# Fitting a helical minibinder to ribosomal protein uL18

The target is the archaeal large ribosomal subunit protein uL18: MKKTKTRISYHRKKSGKTNYKKRLALLKSQKDRLTIRRSNKYVMLQIIKYEPAGDKVLVSVSSSVLLRLGWKYSCKNIPACYLTGLLFGKTASEKKLKEAVLDLGLQTPIKGSRLYATLKGVVDSGLKVPCSEEVFPNEERITGKHISEKILKDFESIKTKITK

The starting design is an 84-residue minibinder: QSEEELVQSLEDLRDYIEVEGDEKIADRMDDSVDAMIEGMGDKKVLSKTNDSIRDIANQYKGKNEIILKRLEKMLAKLEAKLNQ

Predicted structure:
């Protein structure tokens, strides 16, 4: 039986107590929060505004949307994560959102991981999210060239559709 | 090679196998990726990952030489780290 829960595995156990303090600081800043969550098949990005009655989701994009653009590969590999981030940032811009602060909860992402590929797409779209550029995957991994030439060609096609 | 680099290598191999091999095997490898991230520095987790990758390599013997060679390279990296 397959689990349907969201995967949030990056360094959570090692950062538990400090993540509590980070979450309090994020809430006190009153900035909108960017969340990135991975499930078994997809990655989901949201911008969330804190409100006393409960958090409000301002933007939500799943990598499953890539399938409607003609993407025919995994929706959770590195190129898909990047493209979803790019689409997400475009969607946020259309809703007049200009910035967010990354909120991974208890997660600490691994350098060059799919999480940072997703964030790279968001940053490349023009949404301002404070981060170090040294953590992003290299271009070969982002484009899927490390996988195959056919995924590289399809990556560029979908990227063009998003950035038009 | 650091465990972070091993995780990156394992993610890359998972992505490759998902396209050129078997999606269910790639899903198993994602479980190993998540376990290594959660249990970074724990040799028991690294050993379990090595066992899982060896199992997967055995399933590709005689079926896909390119995938098998990449799995064997990954095993060599995991075994080298276990022996440190």
């Amino acid at each position: 039986m397959k689990k349907t829960k969201t995967r949030i595995s990056y360094h959570r156990k090692k950062s538990g107590k400090t993540n509590y303090k980070k979450r309090l600081a994020l809430l006190k800043s009153q900035k909108d929060r960017l969340t990135i969550r991975r499930s078994n098949k997809y990655v989901m990005l949201q911008i969330i505004k804190y409100e006393p009655a409960g958090d409000k989701v301002l933007v939500s994009v799943s990598s499953s949307v890539l399938l409607r653009l003609g993407w025919k590969y995994s929706c959770k590999n590195i190129p898909a994560c990047y493209l979803t981030g790019l689409l997400f940032g475009k969607t946020a811009s259309e809703k007049k959102l200009k910035e967010a602060v990354l909120d991974l909860g208890l997660q600490t992402p691994i350098k060059g991981s799919r999480l940072y590929a997703t964030l790279k797409g968001v940053v490349d779209s023009g949404l301002k999210v404070p981060c170090s550029e040294e953590v992003f995957p290299n271009e070969e991994r982002i484009t899927g060239k490390h996988i195959s030439e056919k995924i590289l060609k399809d990556f560029e096609s979908i990227k063009t559709k998003i950035t038009k | 090679q650091s465990e972070e680099e091993l995780v990156q290598s394992l993610e890359d191999l998972r992505d490759y196998i998902e396209v050129e091999g078997d999606e269910k095997i790639a899903d198993r490898m994602d479980d190993s990726v998540d376990a290594m991230i959660e249990g970074m520095g724990d040799k028991k987790v690294l050993s379990k990952t090595n066992d899982s990758i060896r199992d997967i390599a055995n399933q590709y013997k005689g079926k896909n030489e390119i995938i098998l060679k990449r799995l064997e390279k990954m095993l060599a990296k995991l075994e080298a780290k276990l022996n440190q």

The site on the target is rich in positive charge, with R38 on a strand, K76 in a loop, and R114 and R141 on helices. Around these lie a loop running from I110 to S113, a stretch from Y73 to P79, and a helical patch that includes H146, I147 and I151. The binder faces this surface with its first two helices.

All structures here are computed, and every verdict on binding is a prediction drawn from a modeled interface, with nothing measured. Each round makes one or two substitutions in the parent, meaning the best design so far.

## The charged faces of helices 1 and 2

Round 1 makes D12E and D15N in the binder's helix 1. D12 rests against target H146 and forms a salt bridge with R141, while D15 touches target N77 and I147 and hydrogen-bonds to the backbone of I78. Predicted binding after these substitutions is far worse than the parent's, and they are dropped. The variant has no reliable placement on the target. A longer side chain at 12 or a lost charge at 15 could be responsible.

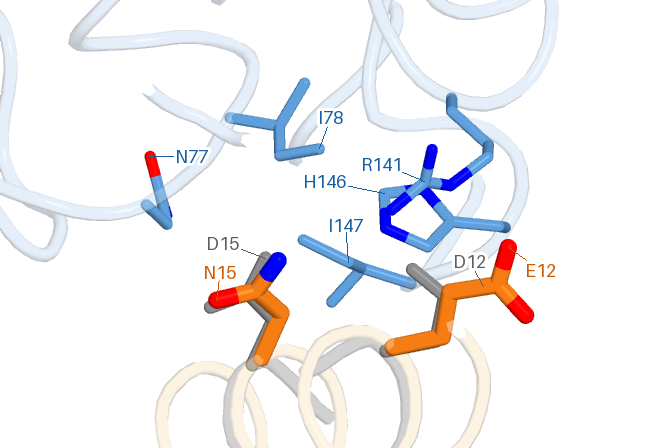
D12E and D15N laid onto the parent's pose, with old side chains in gray, new ones in orange, and target N77, I78, R141, H146 and I147 in blue. Each close-up shows one of several predicted models, with close polar atoms joined by dashes; the discussion ignores those that don't recur across predictions.

Round 2 shortens a helix 2 residue that has no steady partner on the target. What is modeled is E38D, and it appears to leave binding about the same, so the parent stays. Binder D38 gains a salt bridge with target R38, but binder E18 loses its hydrogen bond to target S74, and binder D27 its bridge to target K76. Gains and losses may cancel.

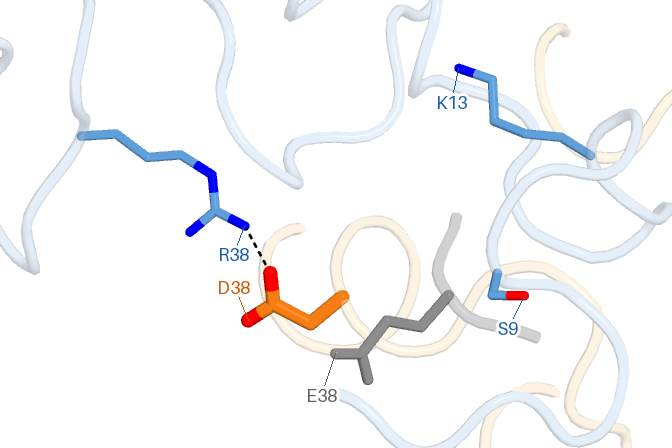
E38D with target S9, K13 and R38.

Round 3 tries D15I, replacing the aspartate that bonds to the target's I78 backbone and touches N77 and I147. Following this substitution, the binder is expected to bind far less tightly, and the parent is kept. No dependable pose emerges. Isoleucine's side chain cannot hydrogen-bond, so the design probably loses an anchor with nothing to compensate.

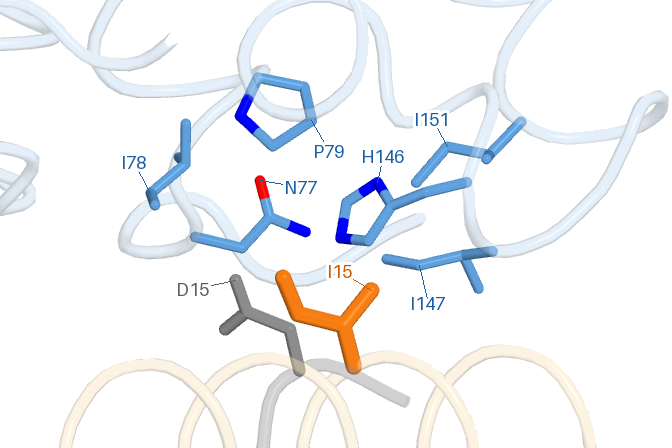
D15I among target N77, I78, P79, H146, I147 and I151.

Round 4 combines Q8D and E11Q in helix 1. Q8 hydrogen-bonds to the backbone of target K111, and E11 pairs with target R114 and R141. The variant is predicted to bind less strongly and is set aside, its position on the target uncertain. Aspartate cannot donate a hydrogen bond as glutamine can, and glutamine at 11 offers the arginines no charge. Either change may contribute.

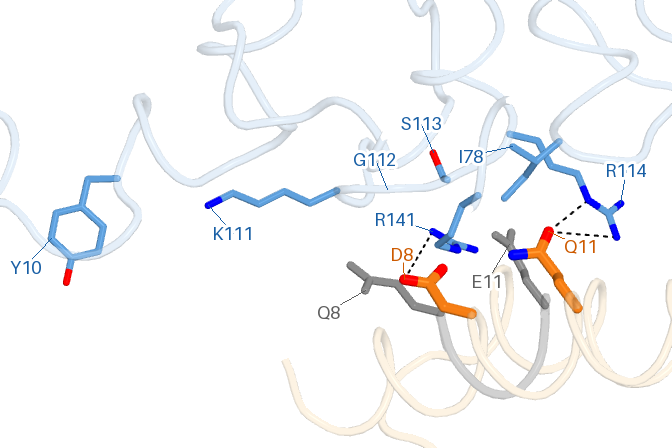
Q8D and E11Q near target I78, K111, G112, R114 and R141.

Round 5 makes R14L, removing a helix 1 arginine that sits near the like charges of target K76 and R114. Against the target, this makes for a much worse predicted binder, so R14 stays. Relieving repulsion would ordinarily help, and with no trustworthy pose, the contacts do not explain the loss.

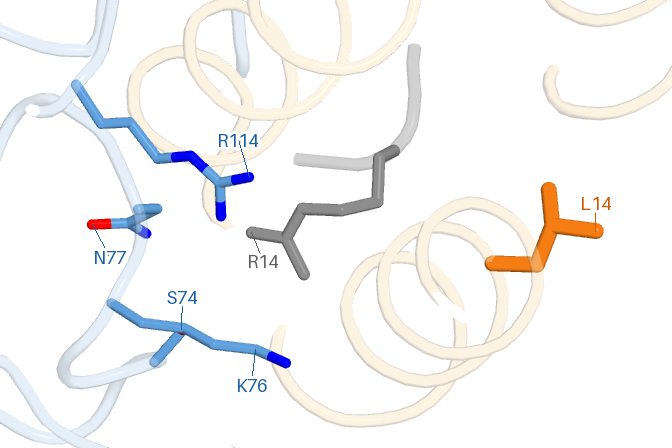
R14L laid onto the parent's pose, beside target S74, K76, N77 and R114.

Round 6 pairs D15I with I37E in helix 2. D15 holds the backbone of target I78, and I37 leans on target I110. Modeled binding after the pair is better than the parent's, and this variant becomes the new parent.

The binder shifts on the target. Its E37 forms salt bridges with target R38 and R114 while still touching I110, and its I15 lies against target N77 and I147. Binder D12 gains a hydrogen bond to target H146, while binder Q8 and E11 let go of target K111 and R114, respectively. Since D15I alone is harmful, I37E appears to be the rescuing change, perhaps by anchoring a pose that suits a hydrophobic residue at 15. Whether I37E would help by itself is untested.

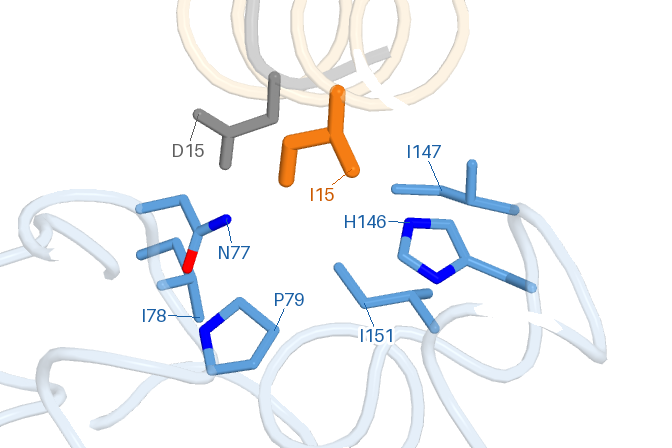
D15I with target N77, I78, P79, H146, I147 and I151.

Round 7 makes V33I and E38D in helix 2. In the new parent, V33 touches target R114, and E38 now forms a salt bridge with target R38. As modeled, the pair appears to enhance binding, and both substitutions are carried forward. Binder D38 keeps the bridge, while I33 only grazes target R114. Elsewhere, binder E11 picks up packing and a backbone hydrogen bond at target I78, binder V19 reaches target S148, and binder D30 loses its bridge to target K76. Small adjustments on helix 2 may seat helix 1 better, though this round cannot apportion the credit.

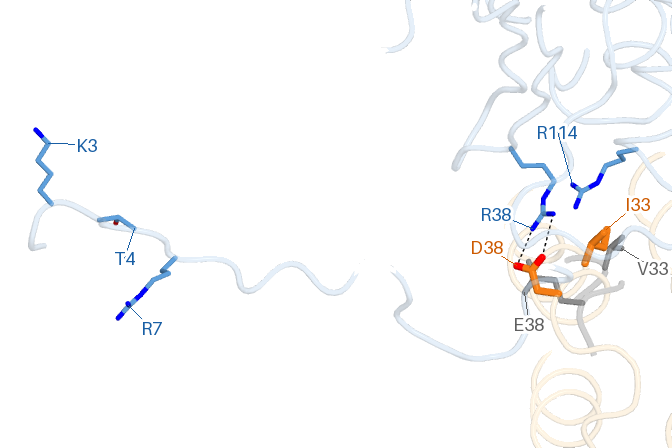
V33I and E38D with target K3, T4, R7, R38 and R114.

## Around the target's I110 loop

Round 8 introduces Q8W in helix 1, where the glutamine now lies against target R141 and shares a backbone hydrogen bond with it. Following this substitution, the binder is predicted to bind more tightly, and W8 joins the parent. The tryptophan spreads over target K111, G112 and R141 and hydrogen-bonds to the K111 backbone. The salt bridge to target R141 passes from binder D12 to E11, which gives up its hydrogen bond to target I78. Tryptophan plausibly suits this spot because glycine leaves the loop backbone open to a flat ring, and the ring's NH can donate a hydrogen bond.

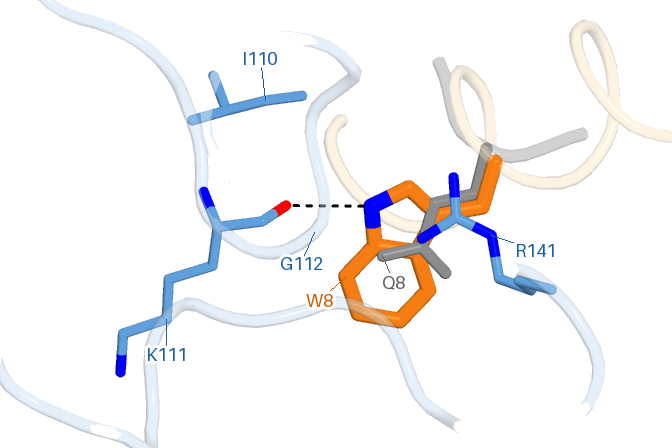
Q8W with target I110, K111, G112 and R141.

Round 9 tries I33S and E37D. I33 makes only glancing contact with target R114, whereas E37 bridges target R38 and R114 and touches I110. By prediction, the variant binds far less strongly, and it is discarded. It finds no convincing pose. Aspartate may be too short to span the arginines, or serine may weaken helix 2 and its packing within the binder.

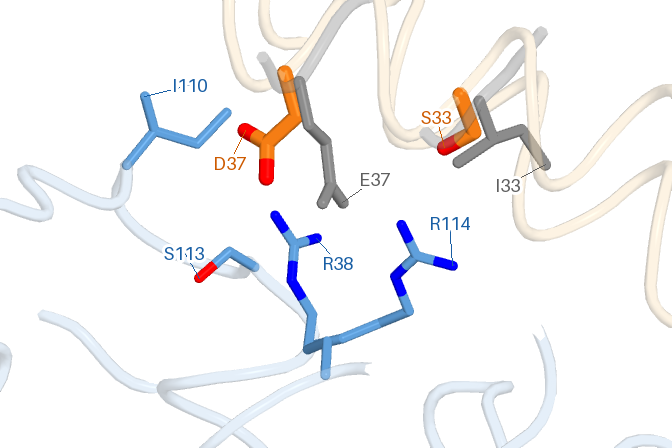
I33S and E37D near target R38, I110, S113 and R114.

Round 10 makes E4M near the start of helix 1, where the glutamate rests on target I110. In the model this makes for a much worse binder, and E4 is retained. Methionine keeps the contact with target I110 and adds K111, so the packing does not account for the result. One possibility is that the negative charge matters near this basic surface even without a salt bridge.

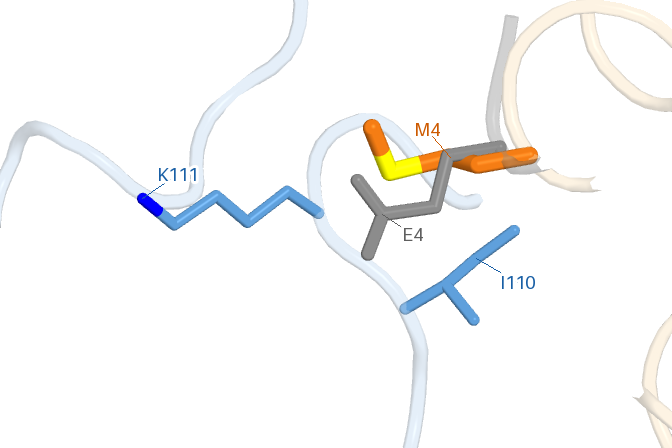
E4M beside target I110 and K111.

## Helix 1 near target R141

Round 11 combines W8F and S9E. W8 covers target K111, G112 and R141 and bonds to the K111 backbone, while binder S9 has no lasting target contact. Computed binding after the pair is far worse than the parent's, so neither is kept. The placement is too uncertain to give contacts. Phenylalanine lacks tryptophan's hydrogen-bond donor, but this round cannot separate that loss from the added charge next door.

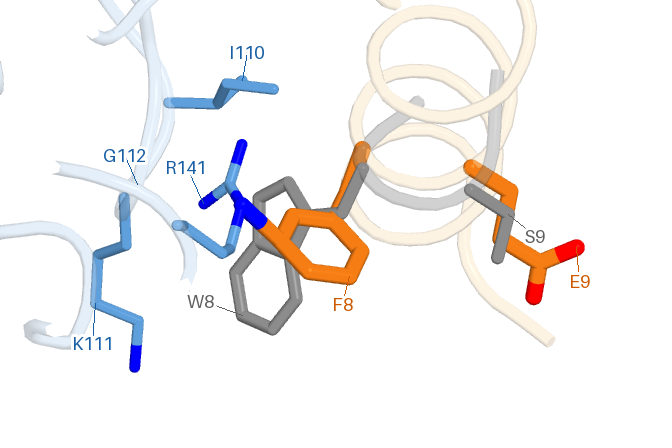
W8F and S9E with target I110, K111, G112 and R141.

Round 12 tests D12E alone. In this parent, D12 hydrogen-bonds to target H146 and nestles against H146 and I147. The modeled substitution appears to impair binding severely, and the parent stands. No clear pose is found. With the charge unchanged, the likely problem is length: an extra methylene may push the carboxylate out of a close fit. That could also have contributed in round 1.

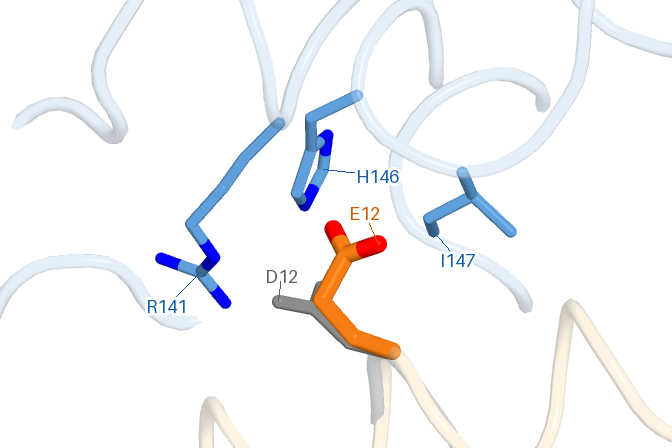
D12E laid onto the parent's pose, with target R141, H146 and I147.

Round 13 pairs W8F with R14A. W8 lies across the target's K111 loop and R141, and R14 now only brushes target S74. Following these substitutions, the binder is expected to bind about as tightly as the parent, which stays in place. F8 contacts target I110, G112 and R141 without the hydrogen bond. Binder D30 regains its bridge to target K76, while binder V7 and E11 slip off target I110 and I78, respectively. A smaller aromatic ring can apparently serve in this combination, and the arginine at 14 seems dispensable here.

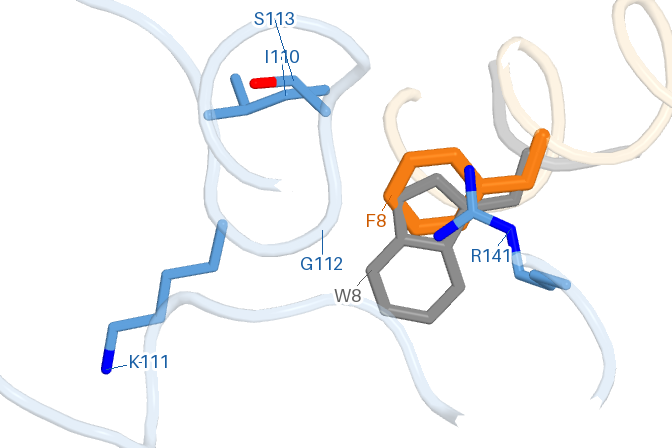
W8F with target I110, K111, G112, S113 and R141.

## Position 8 and residues outside the interface

Round 14 joins W8F, at the ring covering target K111, G112 and R141, to L68Y in helix 4, where the leucine makes no consistent target contact. The variant is predicted to bind far less strongly and is not kept. It has no well-defined pose. Tyrosine might disturb the binder's own helix packing, compounding any cost of the smaller ring at 8.

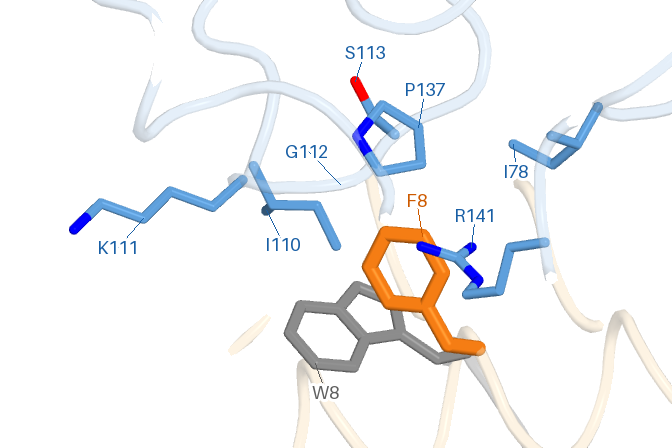
W8F laid onto the parent's pose, near target I78, I110, K111, G112, P137 and R141.

Round 15 makes S9E alone, at a helix 1 position with no regular target partner. This makes for an essentially unchanged binder in the prediction, and the parent keeps its serine. E9 does not engage the target either. The loss in round 11 therefore probably comes from W8F or from the combination.

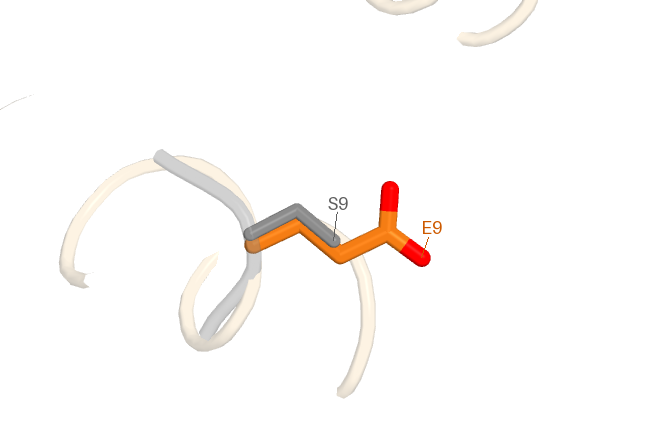
S9E, with no target residue close enough to be drawn.

Round 16 combines W8F with L75A. W8 holds the target's K111 loop, while L75 in helix 4 has no stable contact with the target. Predicted binding after the pair is far worse than the parent's, and both are dropped. The complex is too uncertain to read. Trimming a leucine could loosen the binder's fold, but W8F is also suspect, having fared badly with every partner except R14A.

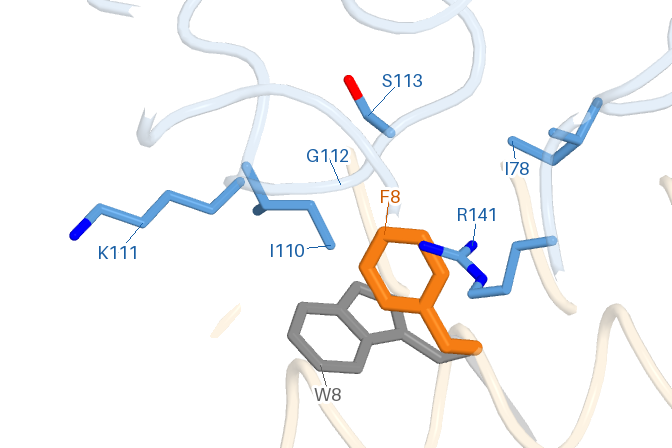
W8F laid onto the parent's pose, with target I78, I110, K111, G112, S113 and R141.

## Beside target R114 and R141

Round 17 restores the starting valine at a helix 2 position where isoleucine just skims target R114. What is modeled is I33V, and it appears to leave binding about the same, so I33 stays. Valine's contact is similarly faint. Binder D30 recovers its bridge to target K76, and binder V19 loses touch with target S148. This suggests that E38D supplies the gain in round 7, although it is neutral in the starting design and the parent has since acquired W8.

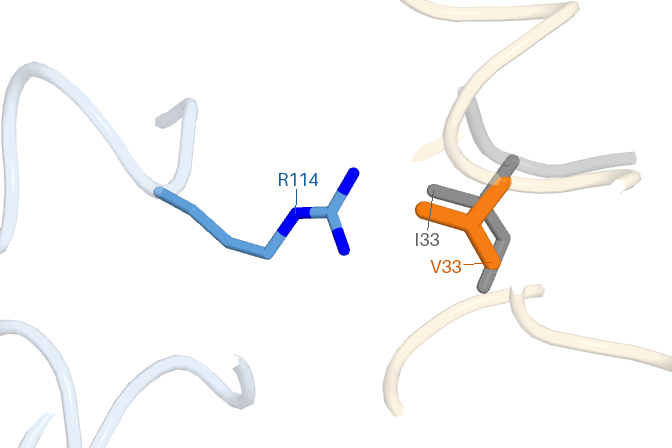
I33V beside target R114.

Round 18 makes E11R, reversing the charge of a helix 1 residue that touches target I78 and forms a salt bridge with R141. Following this substitution, the binder is expected to bind far less tightly, and it is rejected. No credible pose remains. The likely cause is that a bulky positive side chain now faces target R141, with R114 nearby.

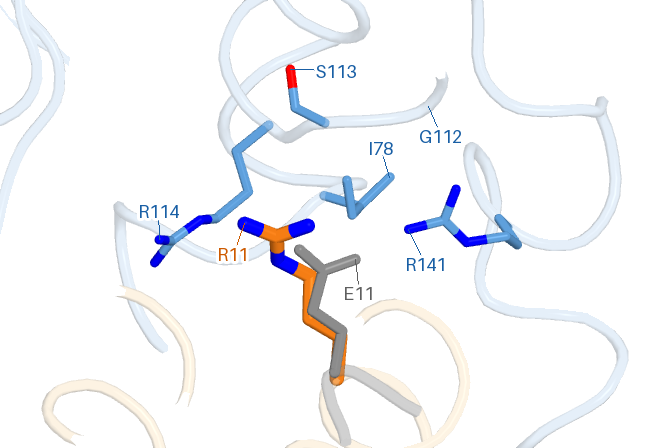
E11R laid onto the parent's pose, with target I78, G112, S113, R114 and R141.

## The interface as a whole

The best design is the one from round 8, which carries Q8W, D15I, V33I, I37E and E38D. It has a confidently modeled interface and is predicted to bind far better than the starting design.

Its sequence is: QSEEELVWSLEDLRIYIEVEGDEKIADRMDDSIDAMEDGMGDKKVLSKTNDSIRDIANQYKGKNEIILKRLEKMLAKLEAKLNQ

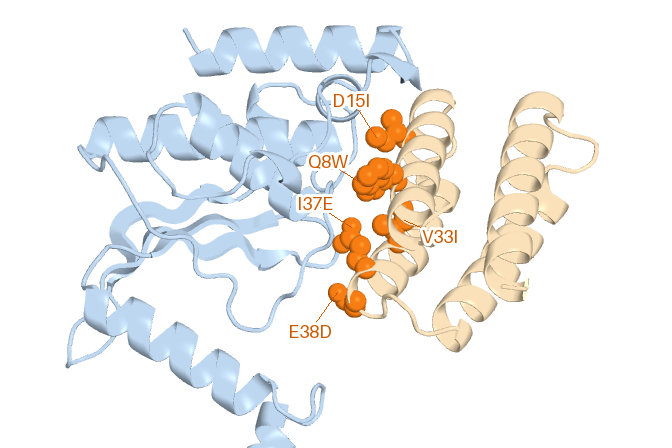
The final complex, with the target in pale blue, the binder in pale orange, and side chains that differ from the start as orange spheres.

The predictions favor a binder that meets this target's positive charges with well-placed acids. On helix 2, binder D34, E37 and D38 gather around target R38, with D34 and E37 also reaching target R114. On helix 1, they favor glutamate at 11 for target R141 and the shorter aspartate at 12 for target H146. Glutamate is also preferred to methionine at 4.

Alongside those charges, the models favor tryptophan at binder position 8, lying over target K111 and G112. Isoleucine at 15 fits against target N77, I147 and I151, but succeeds only in the company of E37. Position 33 accepts valine or isoleucine, and position 9 serine or glutamate.

The predictions argue against a positive charge at 11, a longer acid at 12 and leucine at 14. Phenylalanine at 8 is an unreliable stand-in for tryptophan. Q8D with E11Q, I33S with E37D, and changes to the helix 4 leucines also look risky, though the evidence for each comes only from paired substitutions.